The starting design is a 76-residue, three-helix minibinder directed at a DarT domain-containing protein from Alphaproteobacteria.

Target sequence: MRLYHYVAKGNTVLTDGILSFAQNPHADLSYYYKRSGETTHNGICQWMERCFKGRSRAVRAFSEPIQYTEKSINMFKPFIENADLFAIDVNSLMKDGLIEAVYVSPAIRPDLDKDLPQDVDERLVKLDSVADIDTSPVDWSVCNEKLGLRFSVVPYYLIVVKDGIIPPQYITKQNN

Starting binder: MKPLVDLLAELFGEFIAGFLGQLKNDKEENIKLLEEAKKFYEEEIKKAPFDDEEDKILKEAYEERIKFIEKAIKEI

Computed backbone of the complex, before any changes:
Amino acid sequence: MRLYHYVAKGNTVLTDGILSFAQNPHADLSYYYKRSGETTHNGICQWMERCFKGRSRAVRAFSEPIQYTEKSINMFKPFIENADLFAIDVNSLMKDGLIEAVYVSPAIRPDLDKDLPQDVDERLVKLDSVADIDTSPVDWSVCNEKLGLRFSVVPYYLIVVKDGIIPPQYITKQNN
Amino acid sequence: MKPLVDLLAELFGEFIAGFLGQLKNDKEENIKLLEEAKKFYEEEIKKAPFDDEEDKILKEAYEERIKFIEKAIKEI
């Protein structure tokens, strides 16, 4: 099983691995400041850990590469065209004891989901194992047909990794 | 719905934070990438009119992304 991670071209992933927030001292703080009110890297890590144990050591990934559809292309296009795509060997990470937990952010269905949480991390659902990761094809066309905003509602996974790093040997650069 | 728009902005910000998180410190190239993305959304907004409810939501999404990009450029 593989999950997929996007990073801007010119990244350090093949040298350093995929770094969680906790292991990246150069992480951009501005987004997390808006959500947390915290102004320091350590303060943001502590805020993340209040969501669940290991949140600051999690890496975000998708079950498949993002698909450009006519309706969704404008939401991701300027970033995906300038990104490297990496595949994560989740089965080998699991086998080697590096995965502590996996969480999913379920798709949002605005016409069905009426009580949305204050923070996106409140939607996360802990999976019992990596075997519960849904490998079914994502319907990117349905996600964008009704509201052009659904690009941000597609499911994603947070992989809580021992030591907060996915080492380079578990990572393959993909064609994007 | 207020929480939906704010929730979608948080999800986009989470993607941007991960997207920029491991750059090799080519600050000028990162700014150019973000300015190109901003320009793309600005051109999409110019495709008037945004007359129905779905189009208004789309315009707000583009405007929110421009706002996040402008903030990201300042923090680089």
């Amino acid at each position: 099983m593989r999950l997929y991670h996007y990073v801007a071209k010119g990244n350090t992933v093949l040298t350093d691995g995929i770094l969680s927030f906790a292991q990246n001292p150069h992480a951009d703080l501005s987004y997390y400041y808006k959500r947390s009110g915290e102004t320091t890297h350590n303060g943001i890590c502590q805020w993340m850990e209040r969501c669940f144990k290991g949140r600051s050591r999690a890496v975000r990934a998708f079950s498949e590469p993002i698909q450009y559809t006519e309706k969704s292309i404008n939401m991701f296009k300027p970033f995906i065209e300038n990104a490297d795509l990496f595949a994560i060997d989740v089965n080998s990470l699991m086998k080697d004891g590096l995965i502590e937990a996996v969480y999913v952010s379920p798709a949002i269905r605005p016409d069905l989901d009426k009580d949305l949480p204050q923070d996106v991390d409140e939607r996360l659902v802990k999976l019992d194992s990596v075997a519960d990761i849904d490998t079914s094809p994502v319907d990117w066309s349905v996600c964008n047909e009704k509201l052009g905003l659904r690009f941000s509602v597609v499911p994603y996974y947070l992989i809580v990794v021992k030591d907060g790093i996915i080492p380079p040997q578990y990572i393959t650069k993909q064609n994007n | 719905m207020k929480p939906l728009v704010d929730l979608l902005a948080e999800l986009f910000g989470e993607f941007i934070a991960g997207f920029l998180g491991q750059l090799k410190n080519d600050k000028e190239e990162n700014i150019k990438l973000l300015e190109e993305a901003k320009k793309f959304y600005e051109e999409e907004i110019k495709k008037a009119p945004f007359d129905d409810e779905e189009d208004k939501i789309l315009k707000e999404a583009y405007e929110e992304r421009i706002k996040f990009i402008e903030k990201a450029i300042k923090e680089i």

Every structure and binding outcome here is computed, not measured.

Helix 1 supplies much of the interface. Its early leucines lie against target residues including L116, V120 and L149, while its F12, F15, I16 and F19 gather around target F79. The following loop runs along target G10 to T12, with binder Q22 reaching the backbone of target G17 and L19. Helices 2 and 3 cover target M75 and P78, and helix 3 ends beside target S30. Each variant is built on the running best, initially this design, and compared with it.

## Variant 1: positions 15 and 54

F15->Y with E54->M comes out behind in the prediction. Binder F15 rested against target F79, and binder E54 hydrogen-bonded to the backbone of target L147. The pair adds a hydroxyl to a hydrophobic patch and removes a polar side chain. Either could be costly, but the variant has no reliable pose to inspect.

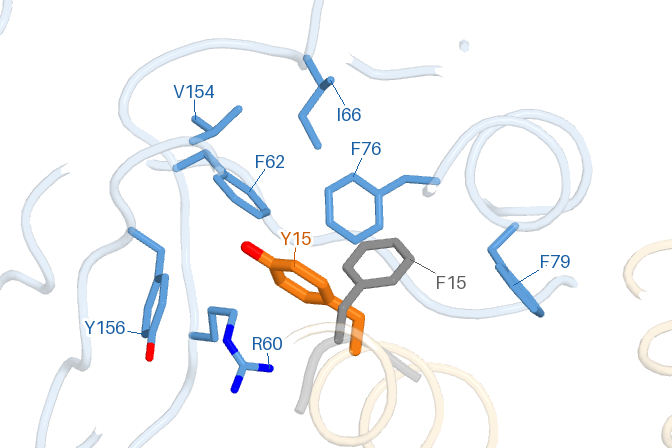
F15->Y near target F62, F76 and F79, with the old side chain gray, the new one orange and target residues blue. Throughout, dashed lines are the polar contacts of just the one model drawn; some don't hold up in repeat predictions, and the text doesn't count them.

## Variant 2: positions 13 and 22

The calculation disfavors G13->W with Q22->L. Binder G13 only grazed target Y31, and tryptophan needs far more room. Leucine cannot reproduce the side-chain hydrogen bonds from binder Q22 to target G17 and L19. The model cannot place this variant confidently, so both explanations are tentative.

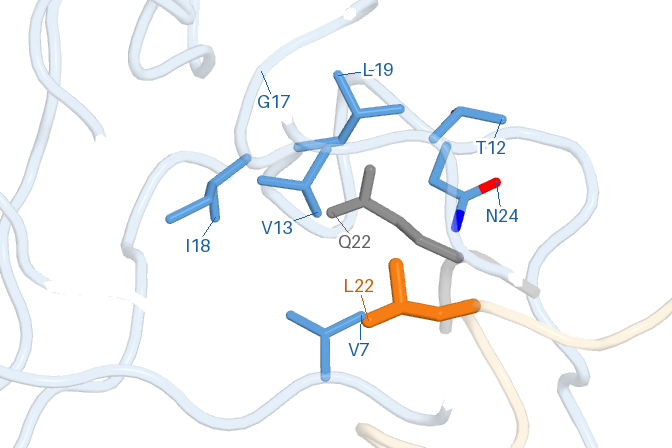
Q22->L beside target T12, G17 and L19.

## Variant 3: positions 7, 15 and 33

With L7->Q, F15->H and L33->F, the design is less likely to bind, by the model. Binder L7 sat among target I108, L116 and V120, F15 against target F79, and L33 against target N82. No dependable pose emerges, plausibly because helix 1's hydrophobic face becomes more polar.

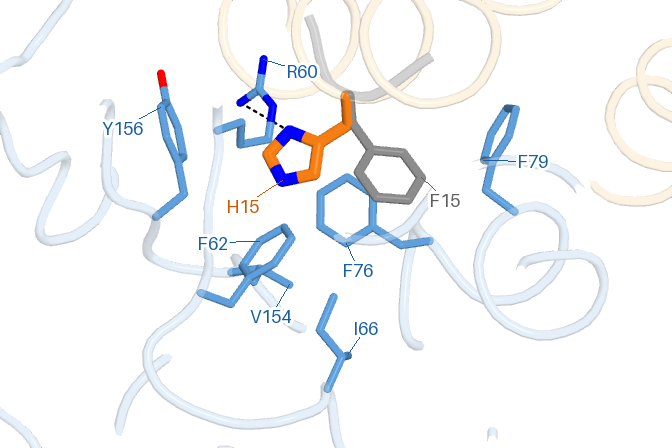
F15->H among target F62, F76 and F79.

## Variant 4: position 34

L34->D alone is predicted to be harmful. This helix 2 leucine hardly reached target F79, yet replacing it leaves the binder's placement uncertain. Aspartate may put a charge in hydrophobic surroundings or destabilize the helix, so a residue can matter with little direct contact.

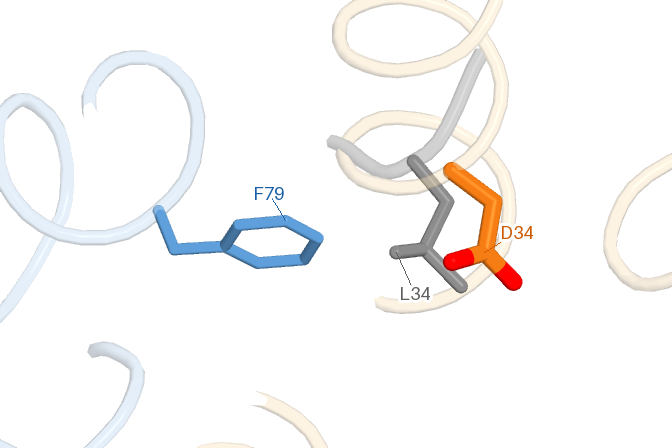
L34->D and target F79.

## Variant 5: positions 29 and 75

E29->N with E75->K comes out ahead in the prediction and becomes the running best. Binder position 29 has no steady target contact before or after, and K75 leans on target S30 as the glutamate did. Binder Q22 even loses a hydrogen bond to target T12. The contacts do not explain the gain, though reduced negative charge might contribute.

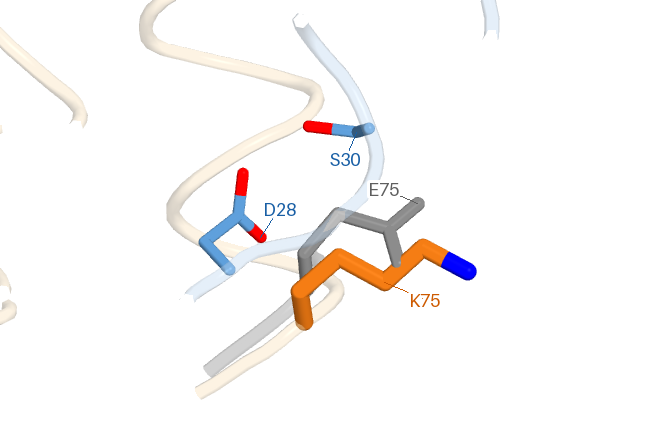
E75->K near target D28 and S30.

## Variant 6: positions 15 and 33

The modelled interface deteriorates with F15->L and L33->Q. Binder F15 lay against target F79 and F151, and L33 against target N82. Leucine remains hydrophobic but may fill this aromatic site poorly. Without a trustworthy pose or separate substitutions, the cause stays open.

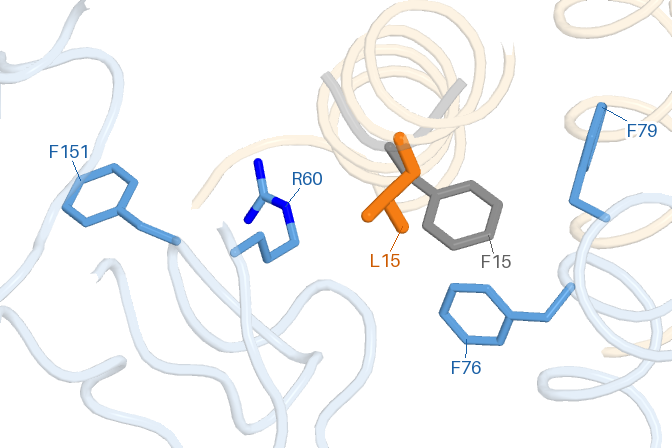
F15->L near target F76, F79 and F151.

## Variant 7: positions 21 and 58

G21->Q with L58->D is disfavored by the calculation. Binder Q21 trades glycine's backbone hydrogen bond with target N24 for a bond to the backbone of target L19. In helix 3, D58 forms a salt bridge with target R150, where leucine made only glancing contacts. However, binder L8 leaves target L149 and Q22 leaves target I18, suggesting that losses elsewhere outweigh the new bonds.

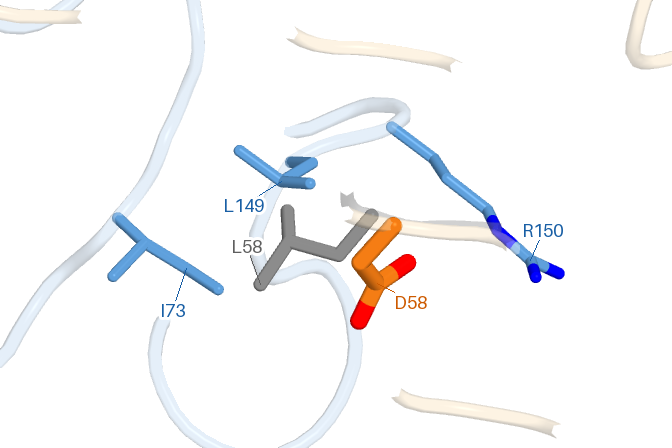
L58->D near target L149 and R150, with the old binder laid onto the new pose.

## Variant 8: positions 11 and 75

L11->Q with K75->R leaves the prediction about level, and neither is kept. Binder L11 nestled against target V120, F151 and Y156, whereas Q11 hydrogen-bonds to target R60 and V154. Binder R75 adds a salt bridge to target D28 and a hydrogen bond to target S30. The pose shifts and binder L7 and L8 lose packing, so polar gains may simply offset hydrophobic losses.

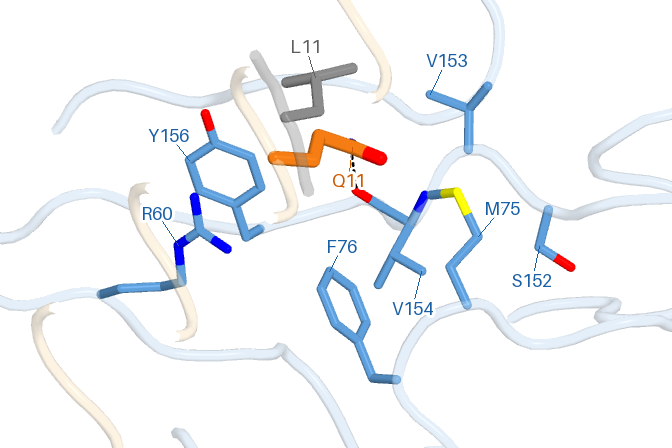
L11->Q near target R60, V154 and Y156.

## Variant 9: positions 24 and 36

Together, K24->Y and E36->A are predicted to be harmful. In the binder's loop, Y24 touches target T12 and L19 but lacks K24's backbone hydrogen bond to target G10, and Q22 loses its backbone pairing with target T12. Binder position 36 stays at the margin, so a disturbed loop is a plausible cause.

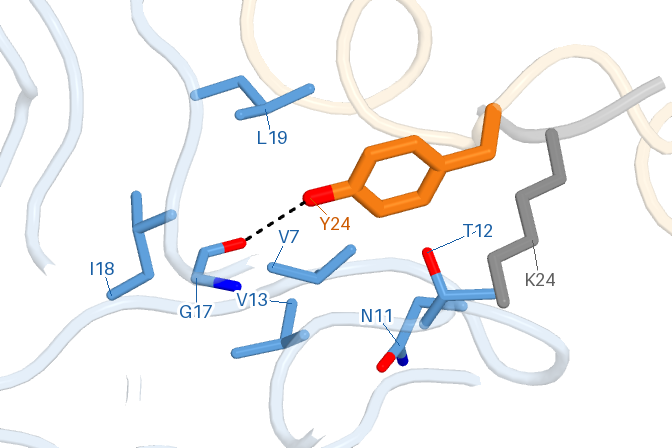
K24->Y near target T12 and L19, with the old binder superimposed on the new pose.

## Variant 10: positions 7 and 23

L7->D with L23->F makes binding less likely, by the model. Aspartate brings a charge to where binder L7 met target I108, L116 and V120, and phenylalanine adds bulk where binder L23 met target A8. No reliable pose results. As in variant 3, a polar residue at position 7 is suspect but not isolated.

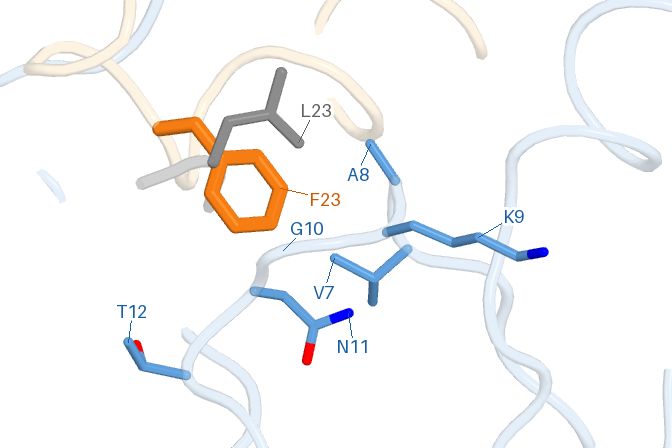
L23->F beside target A8, K9 and G10.

## Variant 11: positions 30 and 36

The calculation favors N30->K with E36->N, and both carry forward. Binder position 30, previously without a steady contact, now brushes target H26, while position 36 shifts its faint contact from target N82 to P78. Binder Q22 regains its hydrogen bond to target T12. These small changes explain little, although the binder's net charge again moves in the positive direction.

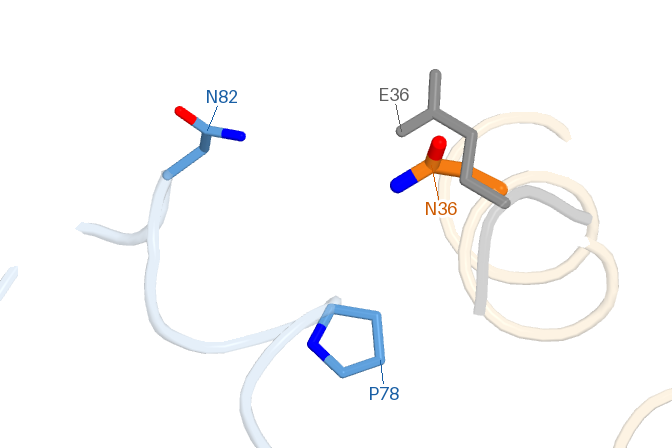
E36->N near target P78 and N82.

## Variant 12: position 65

The modelled interface improves with R65->F alone, which joins the running best. The helix 3 arginine both touched target M75 and hydrogen-bonded to its backbone. Phenylalanine keeps only the packing, so an aromatic ring probably suits the methionine better than a charged group does. Elsewhere, binder N29 gains a hydrogen bond to the backbone of target K9.

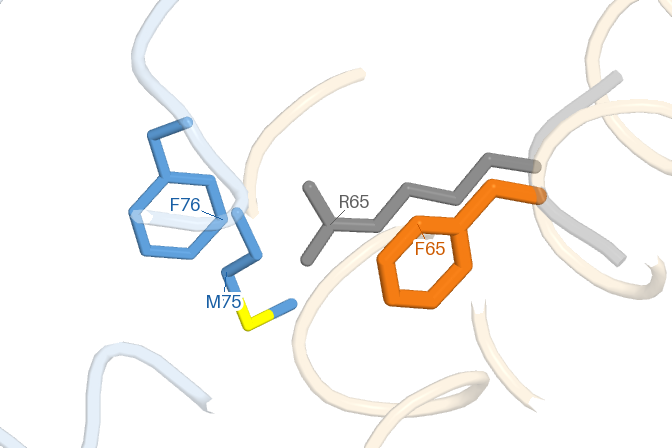
R65->F beside target M75 and F76.

## Variant 13: positions 17, 19 and 22

A17->T, F19->V and Q22->V come out far behind in the prediction. Binder position 17 still touches target Y32. Binder F19 spanned target Y6, V7, A8, F79 and A83, but valine reaches only A8 and loses the backbone bond there. Binder V22 meets target V7 and gives up glutamine's hydrogen bonds. Weakening neighboring anchors together probably explains the large drop.

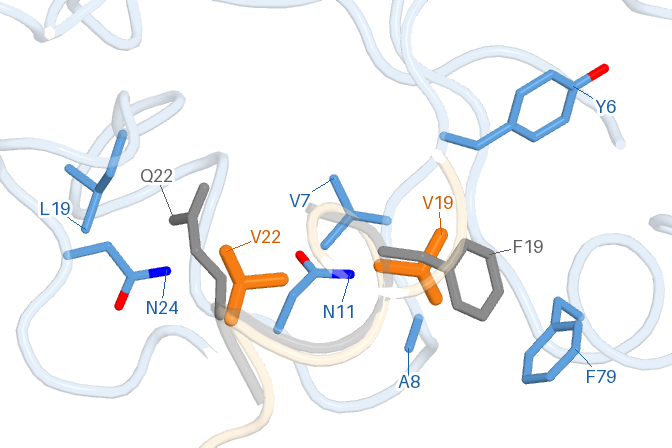
Q22->V and F19->V near target V7, A8, L19 and F79.

## Variant 14: positions 20 and 22

By the model, L20->V with Q22->W is less likely to bind. Binder position 20 loses its slight contact with target A8. Binder W22 spreads over target V7, N11, T12, V13 and L19 without glutamine's hydrogen bonds, and F19 loses its backbone bond to target A8. Broader packing seems a poor replacement for polar pairing here.

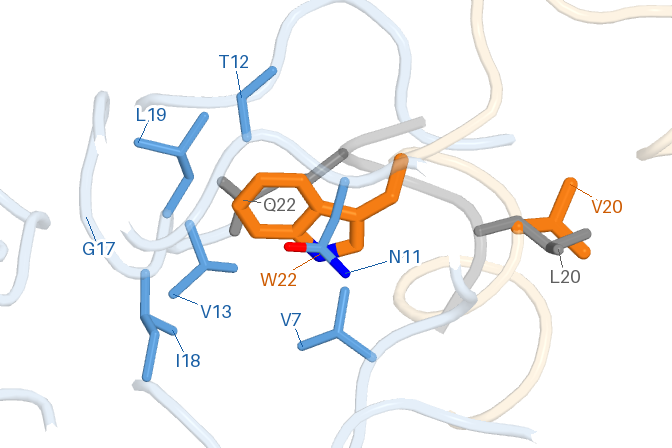
Q22->W and L20->V near target V7, T12 and L19.

## Variant 15: positions 11 and 33

L11->E with L33->Q is predicted to be helpful, giving a new running best. Binder E11 retains leucine's packing against target V120 and Y156, adding a salt bridge to target R60 and a hydrogen bond to Y156. These partners may be what lets a charge fit here. Binder Q33 settles against target A8, which leucine only skimmed. Credit cannot be divided, but L33->Q also appeared in variant 6, making F15->L the likelier problem there.

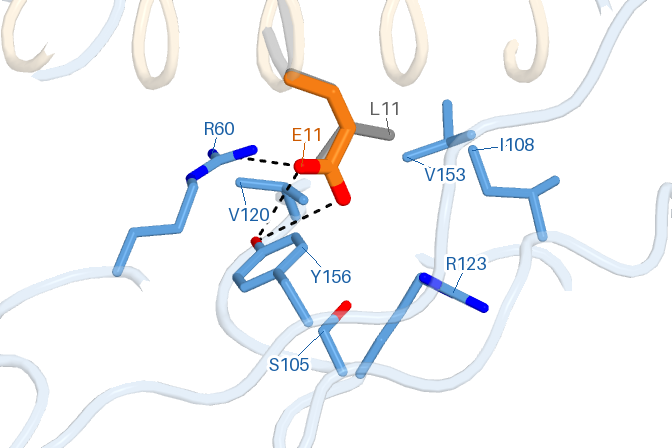
L11->E among target R60, V120 and Y156.

## Variant 16: positions 41 and 58

The modelled interface deteriorates sharply with Y41->K and L58->Y. Binder K41 hydrogen-bonds to the backbone of target N74 and M75 but loses the ring's packing against target P78. Binder Y58 extends leucine's contact with target F151 to L149 and R150, while binder E10 separates from target V120. Losing one ring and accommodating another may unsettle the wider interface.

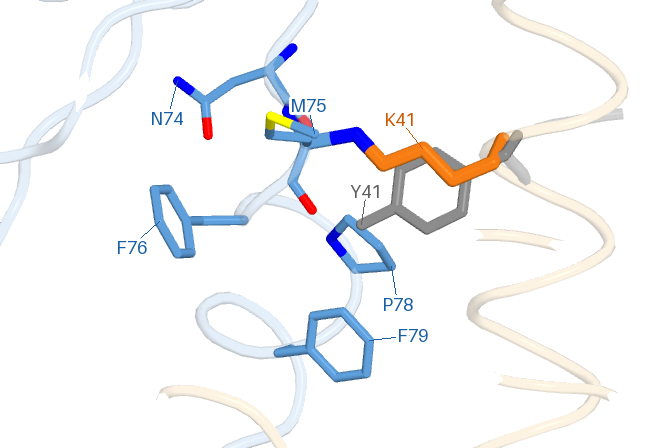
Y41->K near target N74, M75 and P78.

## Variant 17: positions 15, 22 and 65

F15->I, Q22->N and F65->Y are jointly disfavored by the calculation. Binder N22 preserves the main loop hydrogen bonds, and Y65 still touches target M75. The clearest change is at binder position 15, where phenylalanine contacted target F62, F76, F79 and I80, but isoleucine meets R60 and F76. Poorer filling of this aromatic site is a reasonable inference.

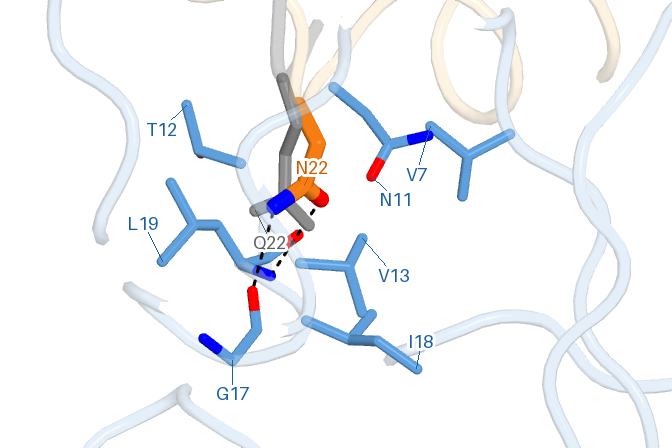
Q22->N beside target T12, G17 and L19.

## Variant 18: positions 10, 12 and 58

E10->Q, F12->W and L58->I come out ahead in the prediction and are kept. Binder Q10 removes a negative charge near target D119 and hydrogen-bonds to the backbone of target Q118 as well as V120. Binder W12 reaches target F76 in addition to F79, and position 58 moves from target F151 to L147. Less repulsion and fuller aromatic packing may both contribute.

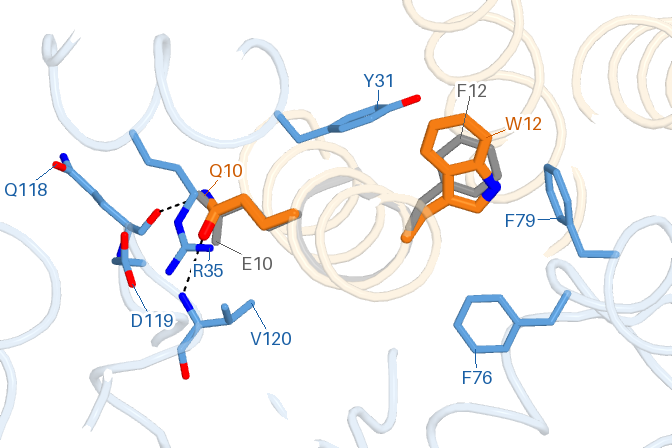
E10->Q and F12->W with target F76, F79, Q118, D119 and V120.

## The resulting design

The overall best is variant 18, predicted to be far more likely to bind than the start, with a confidently modelled interface. It carries E10->Q, L11->E, F12->W, E29->N, N30->K, L33->Q, E36->N, L58->I, R65->F and E75->K.

Final binder: MKPLVDLLAQEWGEFIAGFLGQLKNDKENKIKQLENAKKFYEEEIKKAPFDDEEDKIIKEAYEEFIKFIEKAIKKI

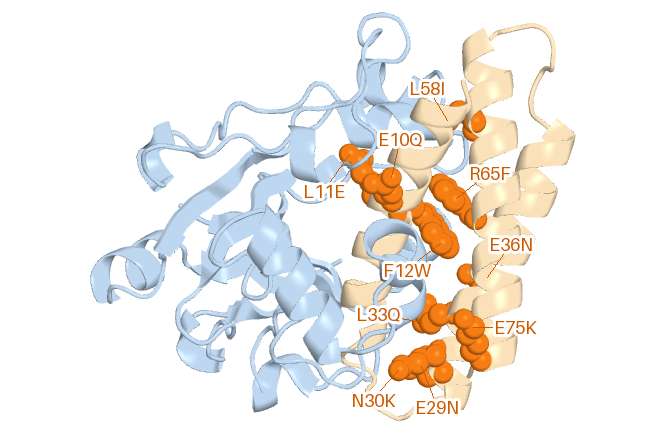
The final complex, with the target pale blue, the binder pale orange and side chains that differ from the start as orange spheres.

The predictions favor aromatic binder residues around target M75 to F79: W12, F15, F19, Y41 and F65. Of these, only F65 is supported by an isolated substitution. They also favor leucine at binder position 7, against target L116 and V120, and an amide at position 22 that can hydrogen-bond to the backbone of target G17 and L19.

Charge preferences appear local. Neutral Q10 suits the neighborhood of target D119, while glutamate is accepted at binder position 11, although its salt bridge to target R60 does not persist in the final model. At peripheral binder positions 29, 30, 36 and 75, the favored variants carry neutral or positive side chains.

The calculations argue against aspartate at binder position 34 and against combinations that make position 7 polar, replace F15, remove the rings at 19 or 41, or trade the loop's hydrogen bonds for hydrophobic bulk.